# Substitutions in a nanobody designed against a histidine kinase

The target is a histidine kinase from Cytophagales, possibly represented here by a single domain. The binder is a 112-residue nanobody. Every structure and effect described is a prediction, with no binding measurements behind it.

Target sequence: MVDVLYVEDNPNDADIFSRLIRKLNRPITYTVISSGSEAIEYLTGKGRYEQQRTVLPKLVLMDLNLDGVSGFDVVEQARALERTRHIPIVAFSTSDNPNDIKSAYDAGINAYVVKPGSYQETGDVLEKLCDFWLGNNTRTDYK

Starting nanobody: EVQLVESGGGLVQAGGSLRLSCVASGITVSRYGFAWYRQPPGNERDWVATIGLRRIKYADSVKGRFTVSRDNAKNTLYLQMNSLEPEDTATYYCWDLYSTIWGQGTLVTVSS

Modelled complex:
Amino acid sequence: MVDVLYVEDNPNDADIFSRLIRKLNRPITYTVISSGSEAIEYLTGKGRYEQQRTVLPKLVLMDLNLDGVSGFDVVEQARALERTRHIPIVAFSTSDNPNDIKSAYDAGINAYVVKPGSYQETGDVLEKLCDFWLGNNTRTDYK
Amino acid sequence: EVQLVESGGGLVQAGGSLRLSCVASGITVSRYGFAWYRQPPGNERDWVATIGLRRIKYADSVKGRFTVSRDNAKNTLYLQMNSLEPEDTATYYCWDLYSTIWGQGTLVTVSS
Repeated sequence: MVDVLYVEDNPNDADIFSRLIRKLNRPITYTVISSGSEAIEYLTGKGRYEQQRTVLPKLVLMDLNLDGVSGFDVVEQARALERTRHIPIVAFSTSDNPNDIKSAYDAGINAYVVKPGSYQETGDVLEKLCDFWLGNNTRTDYK
Repeated sequence: EVQLVESGGGLVQAGGSLRLSCVASGITVSRYGFAWYRQPPGNERDWVATIGLRRIKYADSVKGRFTVSRDNAKNTLYLQMNSLEPEDTATYYCWDLYSTIWGQGTLVTVSS
């Protein structure tokens, strides 16, 4: 099972996430995908994933600033599909630009988190995100 | 059942223009996002442009020279390529973000 899908094309940020998630006091399974096109294939169960039935994540953590197919496009496509329409999607972006935030909500995110500037702060934020979205949040039991 | 058919490729001299078409069937081009990719000879497939539901984005290498568009009446996507360079030589593919289906590709050769 996959608790968190993290879509992030910066290898340093992906590595930071991986190290911090493994340090949490709860076992959290995750997958990191480095492109928007692969993220769409994962969520739809098509393309690269057609023969290996993907498990829908409980939470998508989305860097909106992806090269190629953008995080905004991934969010919009996920909302268009019945099976992924209700998955919690949290934008995790360096941008605090009000226009980017509004555009992300228009695309269909559930929350917007500006990436902190330090490793420790990122760890604190990831813990809070996991506690709420994996623990406290009530998800649809969509199969 | 979704099919994408690219056309309009060919041989063109540097500085020239071509317009590629991607005719869709089994899917409505106005309701979904699409992307153009290209595969230079002997190389991996590179992203060129995305025409999403709300925004259009281009690779840095083609900005200002290439334009994507939709023709809803013909259920067709276009890639207008201007100021072509030999480095633009590739097989060009359209890709449907919803069904994740690729077209068969159309070859563009830019001679110097």

The target site is largely helical. One stretch carries Ser37, Ile40 and Glu41, and another Phe72, Asp73, Glu76 and Gln77. Loops contribute Lys46, Gly47, Gly68, Val69 and Leu81. The nanobody meets this surface mainly through its CDR2 and CDR3 loops.

Residues are numbered sequentially along each chain, not by an antibody scheme. Each round alters the running best, initially the starting nanobody.

## Round 1: p.Gly52Arg and p.Leu97Tyr

The p.Gly52Arg and p.Leu97Tyr variant is predicted to lose much strength against the running best. Gly52 in CDR2 grazes target Asp73, while Leu97 in CDR3 rests on target Ile40 and Gln77. Both replacements add bulk and polarity, but no reliable pose emerges to show whether either is tolerated.

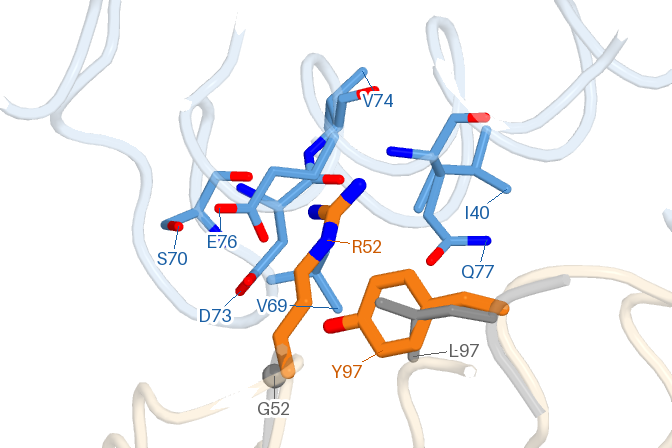
p.Gly52Arg and p.Leu97Tyr overlaid on the earlier pose, with old side chains gray, new ones orange and target residues, including Ile40, Asp73 and Gln77, blue. Only one of the repeated predictions is pictured each time, with dashes for its possible hydrogen bonds; the description keeps to bonds found in a majority of the models.

## Round 2: p.Arg55Gly and p.Thr100Leu

The thing to know about p.Arg55Gly with p.Thr100Leu is that the pair greatly weakens the predicted interaction. Arg55 in CDR2 lies against target Phe72. Thr100 in CDR3 touches target Glu41 and Lys46 and hydrogen-bonds to the Gly47 backbone. Losing either the long side chain or the hydroxyl could explain why the variant finds no convincing pose.

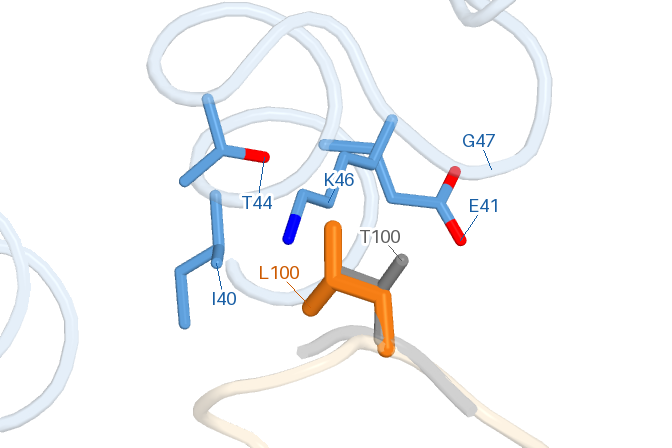
p.Thr100Leu beside target Glu41, Lys46 and Gly47.

## Round 3: p.Arg54Tyr

The predicted effect of p.Arg54Tyr is weaker binding. Arg54 in CDR2 forms a salt bridge with target Glu76, which neutral tyrosine cannot reproduce. The lost charge is a plausible cause, although the variant's placement is uncertain.

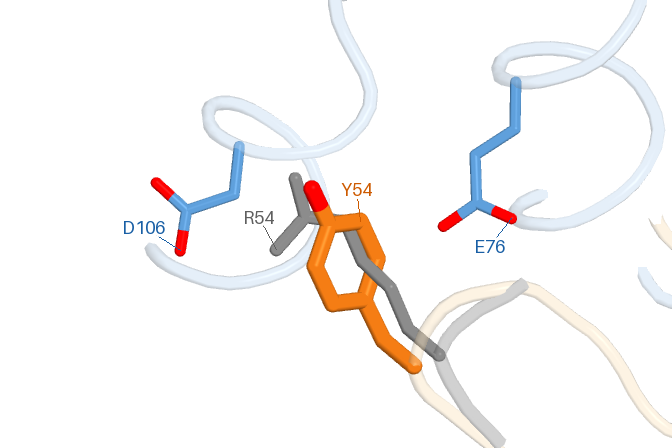
p.Arg54Tyr with target Glu76 and Asp106.

## Round 4: p.Gly33His and p.Lys57Tyr

What p.Gly33His and p.Lys57Tyr do to predicted binding is weaken it sharply. Gly33 in CDR1 just reaches target Gln77, and Lys57 in CDR2 hydrogen-bonds to the backbone of target Leu66. Either new ring might crowd the interface, but no dependable pose is available to confirm this.

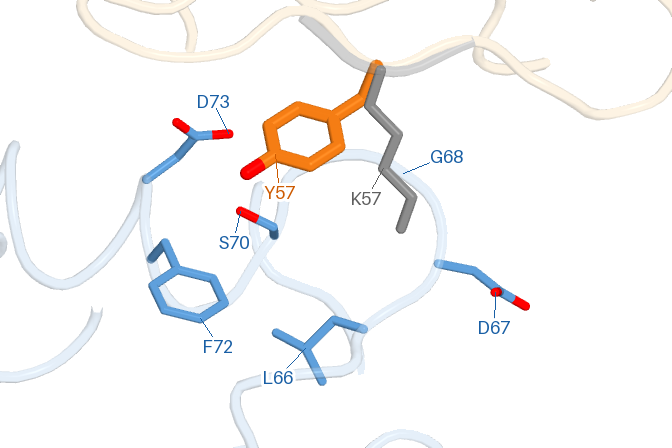
p.Lys57Tyr overlaid on the earlier pose, near target Leu66, Asp67 and Gly68.

## Round 5: p.Gly33Asp

Modeled alone, p.Gly33Asp appears to impair binding severely, leaving no trustworthy pose. Where glycine skims target Gln77, aspartate would add bulk and negative charge near target Asp73 and Glu76. There may be little room for a side chain here, particularly an acidic one.

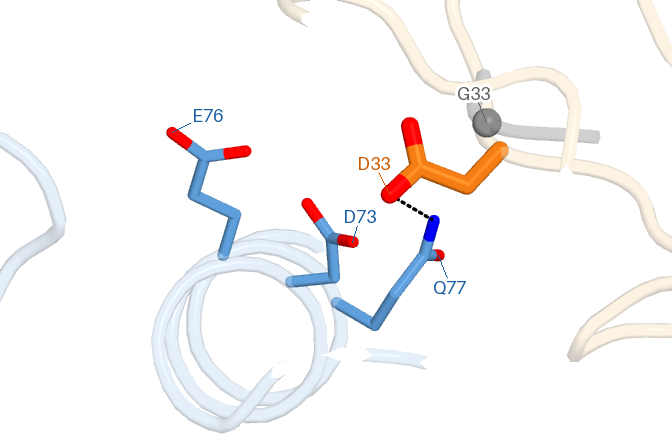
p.Gly33Asp near target Asp73, Glu76 and Gln77.

## Round 6: p.Thr100Gln

The binder with p.Thr100Gln is predicted to underperform the running best. Glutamine can form hydrogen bonds, but it is longer and more flexible than threonine and yields no settled pose. The fit against target Glu41 and Gly47 may therefore depend on a compact side chain.

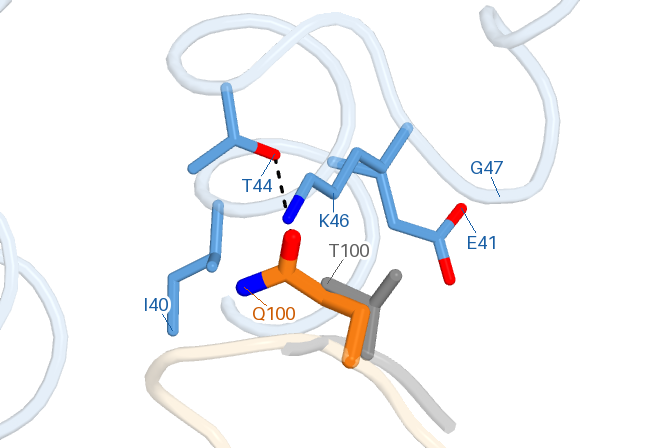
p.Thr100Gln beside target Glu41, Lys46 and Gly47.

## Round 7: p.Leu97Phe

The p.Leu97Phe variant gains considerable predicted strength over the running best. Phenylalanine keeps leucine's contacts with target Ile40 and Gln77 and extends to Val69 and Asp73. Binder Tyr32 in CDR1 also settles against target Gln77 and Leu81. The broad, nonpolar ring probably fills the space between the helices more completely. This variant becomes the running best.

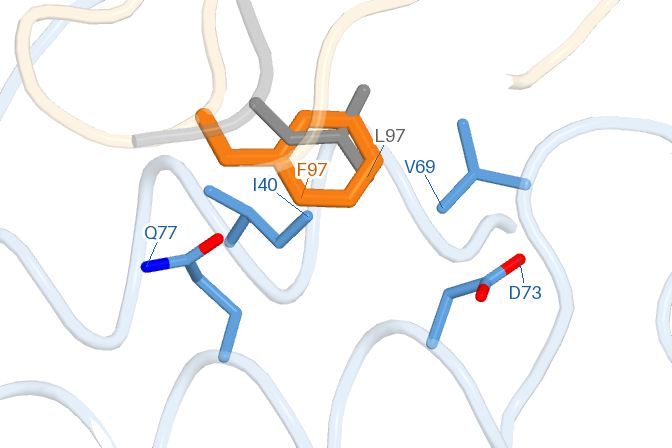
p.Leu97Phe among target Ile40, Val69, Asp73 and Gln77.

## Round 8: p.Arg55His and p.Trp95Met

Together, p.Arg55His and p.Trp95Met greatly weaken the modeled interaction, and no clear pose remains. In the running best, Arg55 both lies on target Phe72 and forms a salt bridge with Glu76. Trp95 in CDR3 covers target Ser37, Ile40 and Glu41. Histidine is shorter and mostly uncharged, while methionine lacks tryptophan's flat surface, so either could be responsible.

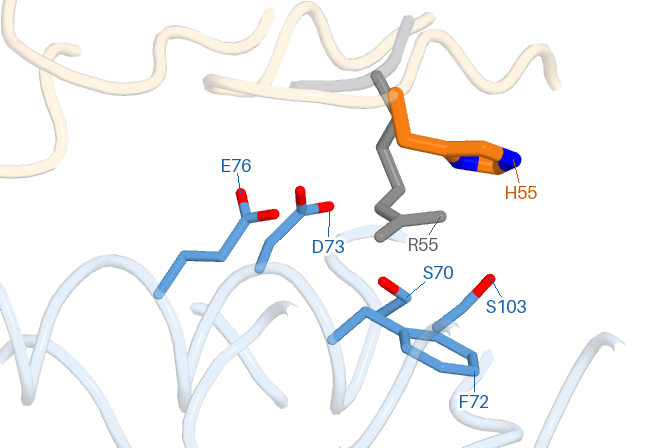
p.Arg55His with target Phe72, Asp73 and Glu76.

## Round 9: p.Tyr32Phe and p.Phe97Tyr

The expected effect of p.Tyr32Phe with p.Phe97Tyr is much weaker binding. Phe32 keeps target Leu81 but loses Gln77. Tyr97 retains phenylalanine's contacts and adds a hydrogen bond to target Asp73. These contacts do not readily explain so large a decline. Burying a hydroxyl may cost more than its hydrogen bond returns, but the change at position 32 could also matter.

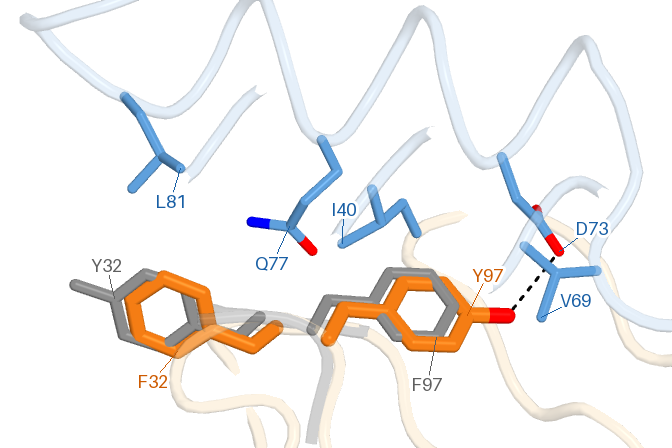
p.Phe97Tyr and p.Tyr32Phe with target Ile40, Asp73, Gln77 and Leu81.

## Round 10: p.Gly33Ser and p.Phe97Thr

What p.Gly33Ser and p.Phe97Thr do to binding, as computed, is weaken it. Position 33 trades the backbone hydrogen bond it now makes to target Gln77 for a bond to Asp73. Thr97 touches target Ile40 and hydrogen-bonds to Gln77, but no longer reaches Val69 or Asp73.

Binder Thr50 gains a hydrogen bond to the target Gly68 backbone, and Trp95 reaches target Val69. However, Tyr32 leaves target Leu81, while Arg54 loses its packing against target Glu76 and Arg55 its salt bridge. The new contacts apparently fail to cover these losses.

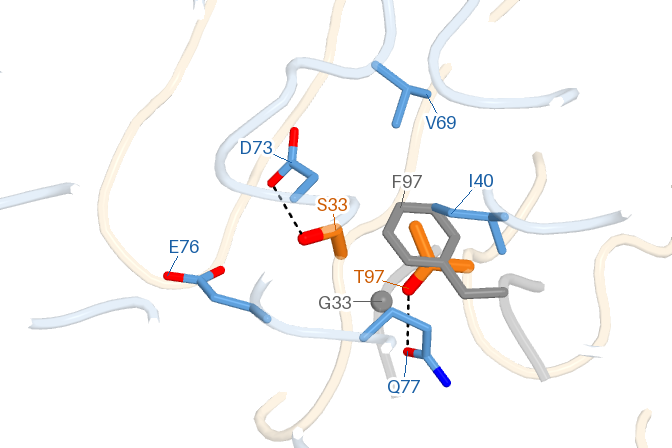
p.Phe97Thr and p.Gly33Ser with target Ile40, Val69, Asp73 and Gln77.

## Round 11: p.Thr28Ile and p.Arg54Leu

The model of p.Thr28Ile with p.Arg54Leu suggests impaired binding. Position 28 in CDR1 makes no lasting target contact in either form. Leu54 still touches target Glu76, and both it and binder Leu53 make backbone hydrogen bonds to that residue. Gone are arginine's salt bridge and its hydrogen bond to the target Asp106 backbone. As in round 3, the missing charge is the likelier explanation.

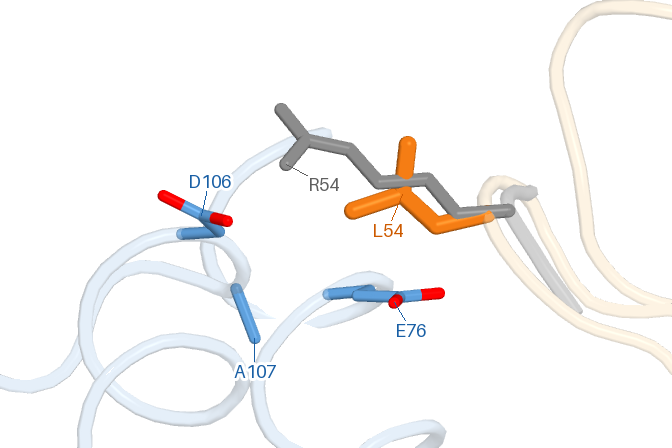
p.Arg54Leu with target Glu76, Asp106 and Ala107.

## Round 12: p.Tyr32Ser and p.Gly52His

The binder with p.Tyr32Ser and p.Gly52His is expected to fall far short of the running best. Ser32 gives up target Gln77 and Leu81. His52 presses against target Asp73 and Glu76, hydrogen-bonding to the former, and binder Arg55 gains a salt bridge to Asp73. Yet Gly33 loses its bond to target Gln77, and Arg54 loses Glu76. The rearrangement seems to sacrifice more than it supplies.

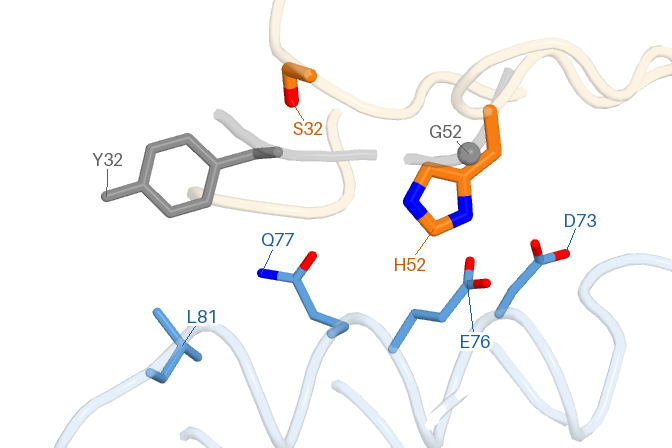
p.Gly52His and p.Tyr32Ser with target Asp73, Glu76, Gln77 and Leu81.

## Round 13: p.Thr50Leu

The p.Thr50Leu variant loses much of the running best's predicted strength. Thr50 in CDR2 only brushes target Gly68, Val69 and Asp73, but light contact need not mean spare room. Leucine may be too large or may miss threonine's hydroxyl; no firm pose distinguishes these possibilities.

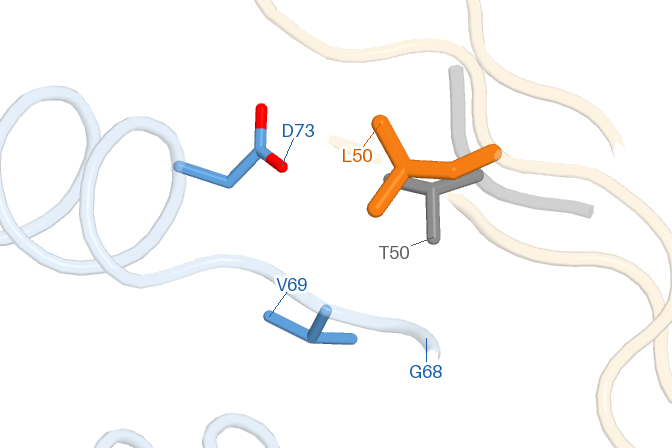
p.Thr50Leu near target Gly68, Val69 and Asp73.

## Round 14: p.Arg55Gly and p.Thr100His

The point about p.Arg55Gly with p.Thr100His is that the modeled interaction weakens greatly, with no credible pose. Glycine removes the side chain that spans target Phe72 and Glu76, while histidine puts a ring where threonine fits against target Glu41 and Gly47. As in round 2, the two effects cannot be separated.

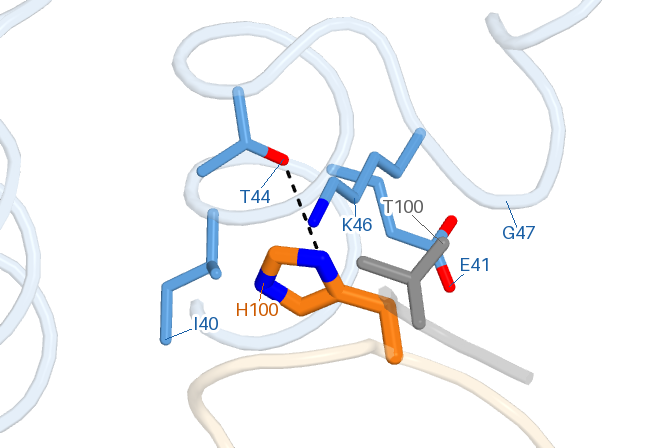
p.Thr100His beside target Glu41, Lys46 and Gly47.

## Round 15: p.Lys57Asn and p.Ser99Glu

The predicted effect of p.Lys57Asn with p.Ser99Glu is stronger binding. Asn57 gives up lysine's hydrogen bond to target Leu66 and only grazes Asp73. In CDR3, where Ser99 scarcely reaches target Lys46, Glu99 lies against it and forms a salt bridge. This charge pair is the most evident explanation, although neither substitution is tested alone. Both are carried into the running best.

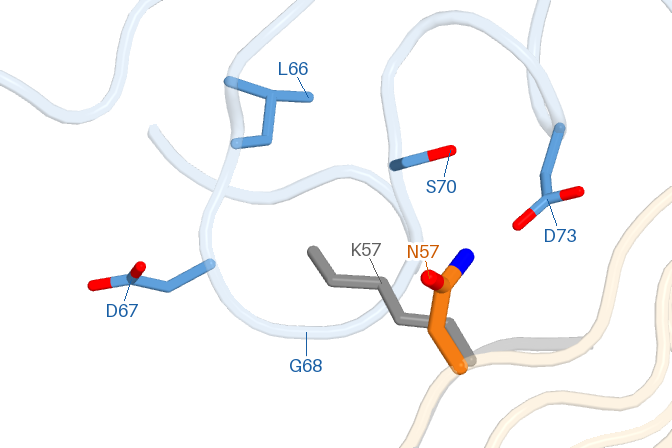
p.Lys57Asn near target Leu66, Gly68 and Asp73.

## Round 16: p.Phe97Asp

What p.Phe97Asp does to predicted binding is weaken it drastically, leaving no reliable pose. Aspartate probably cannot replace the ring's packing against target Ile40 and Val69, and it would bring negative charge close to target Asp73.

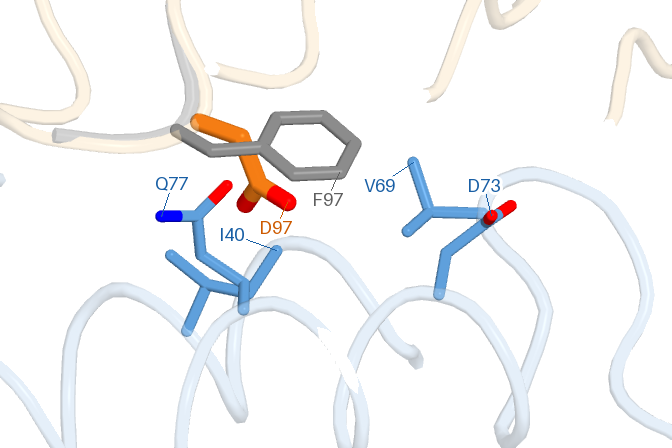
p.Phe97Asp overlaid on the earlier pose, among target Ile40, Val69, Asp73 and Gln77.

## The resulting design

The best design overall carries p.Lys57Asn, p.Leu97Phe and p.Ser99Glu. It is predicted to bind far better than the starting nanobody, with moderate confidence in the modeled interface.

Final nanobody: EVQLVESGGGLVQAGGSLRLSCVASGITVSRYGFAWYRQPPGNERDWVATIGLRRINYADSVKGRFTVSRDNAKNTLYLQMNSLEPEDTATYYCWDFYETIWGQGTLVTVSS

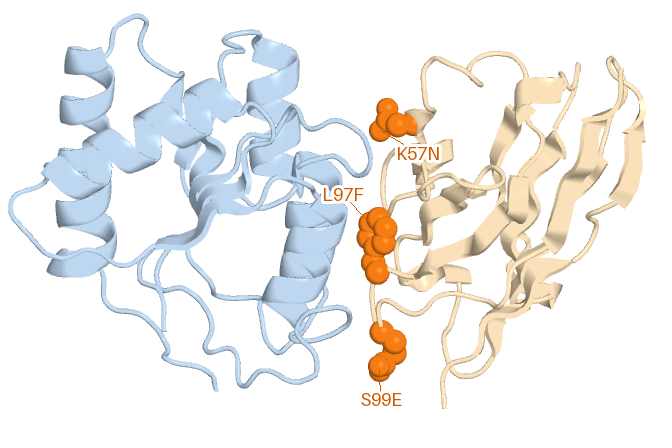
The whole final complex, with the target pale blue, the binder pale orange and side chains that differ from the start as orange spheres.

## What this target wants

The predictions favor a nonpolar aromatic ring at binder position 97, packed among target Ile40, Val69, Asp73 and Gln77. The design also retains Trp95 over target Ser37, Ile40 and Glu41, Tyr98 on target Leu81, and framework Trp47 on target Gly68, though none is varied alone.

Around this center, the predictions favor complementary charges: Arg54 and Arg55 facing target Glu76, and Glu99 facing target Lys46, as tested alongside Asn57. The evidence is most direct for Arg54. Compact residues appear to suit the close approaches, with Gly33 at target Gln77, Thr50 near target Val69 and Thr100 at target Gly47.

The predictions disfavor acidic side chains at positions 33 and 97, larger ones at 50 and 100, and extra hydrogen bonds gained at the expense of existing packing or salt bridges.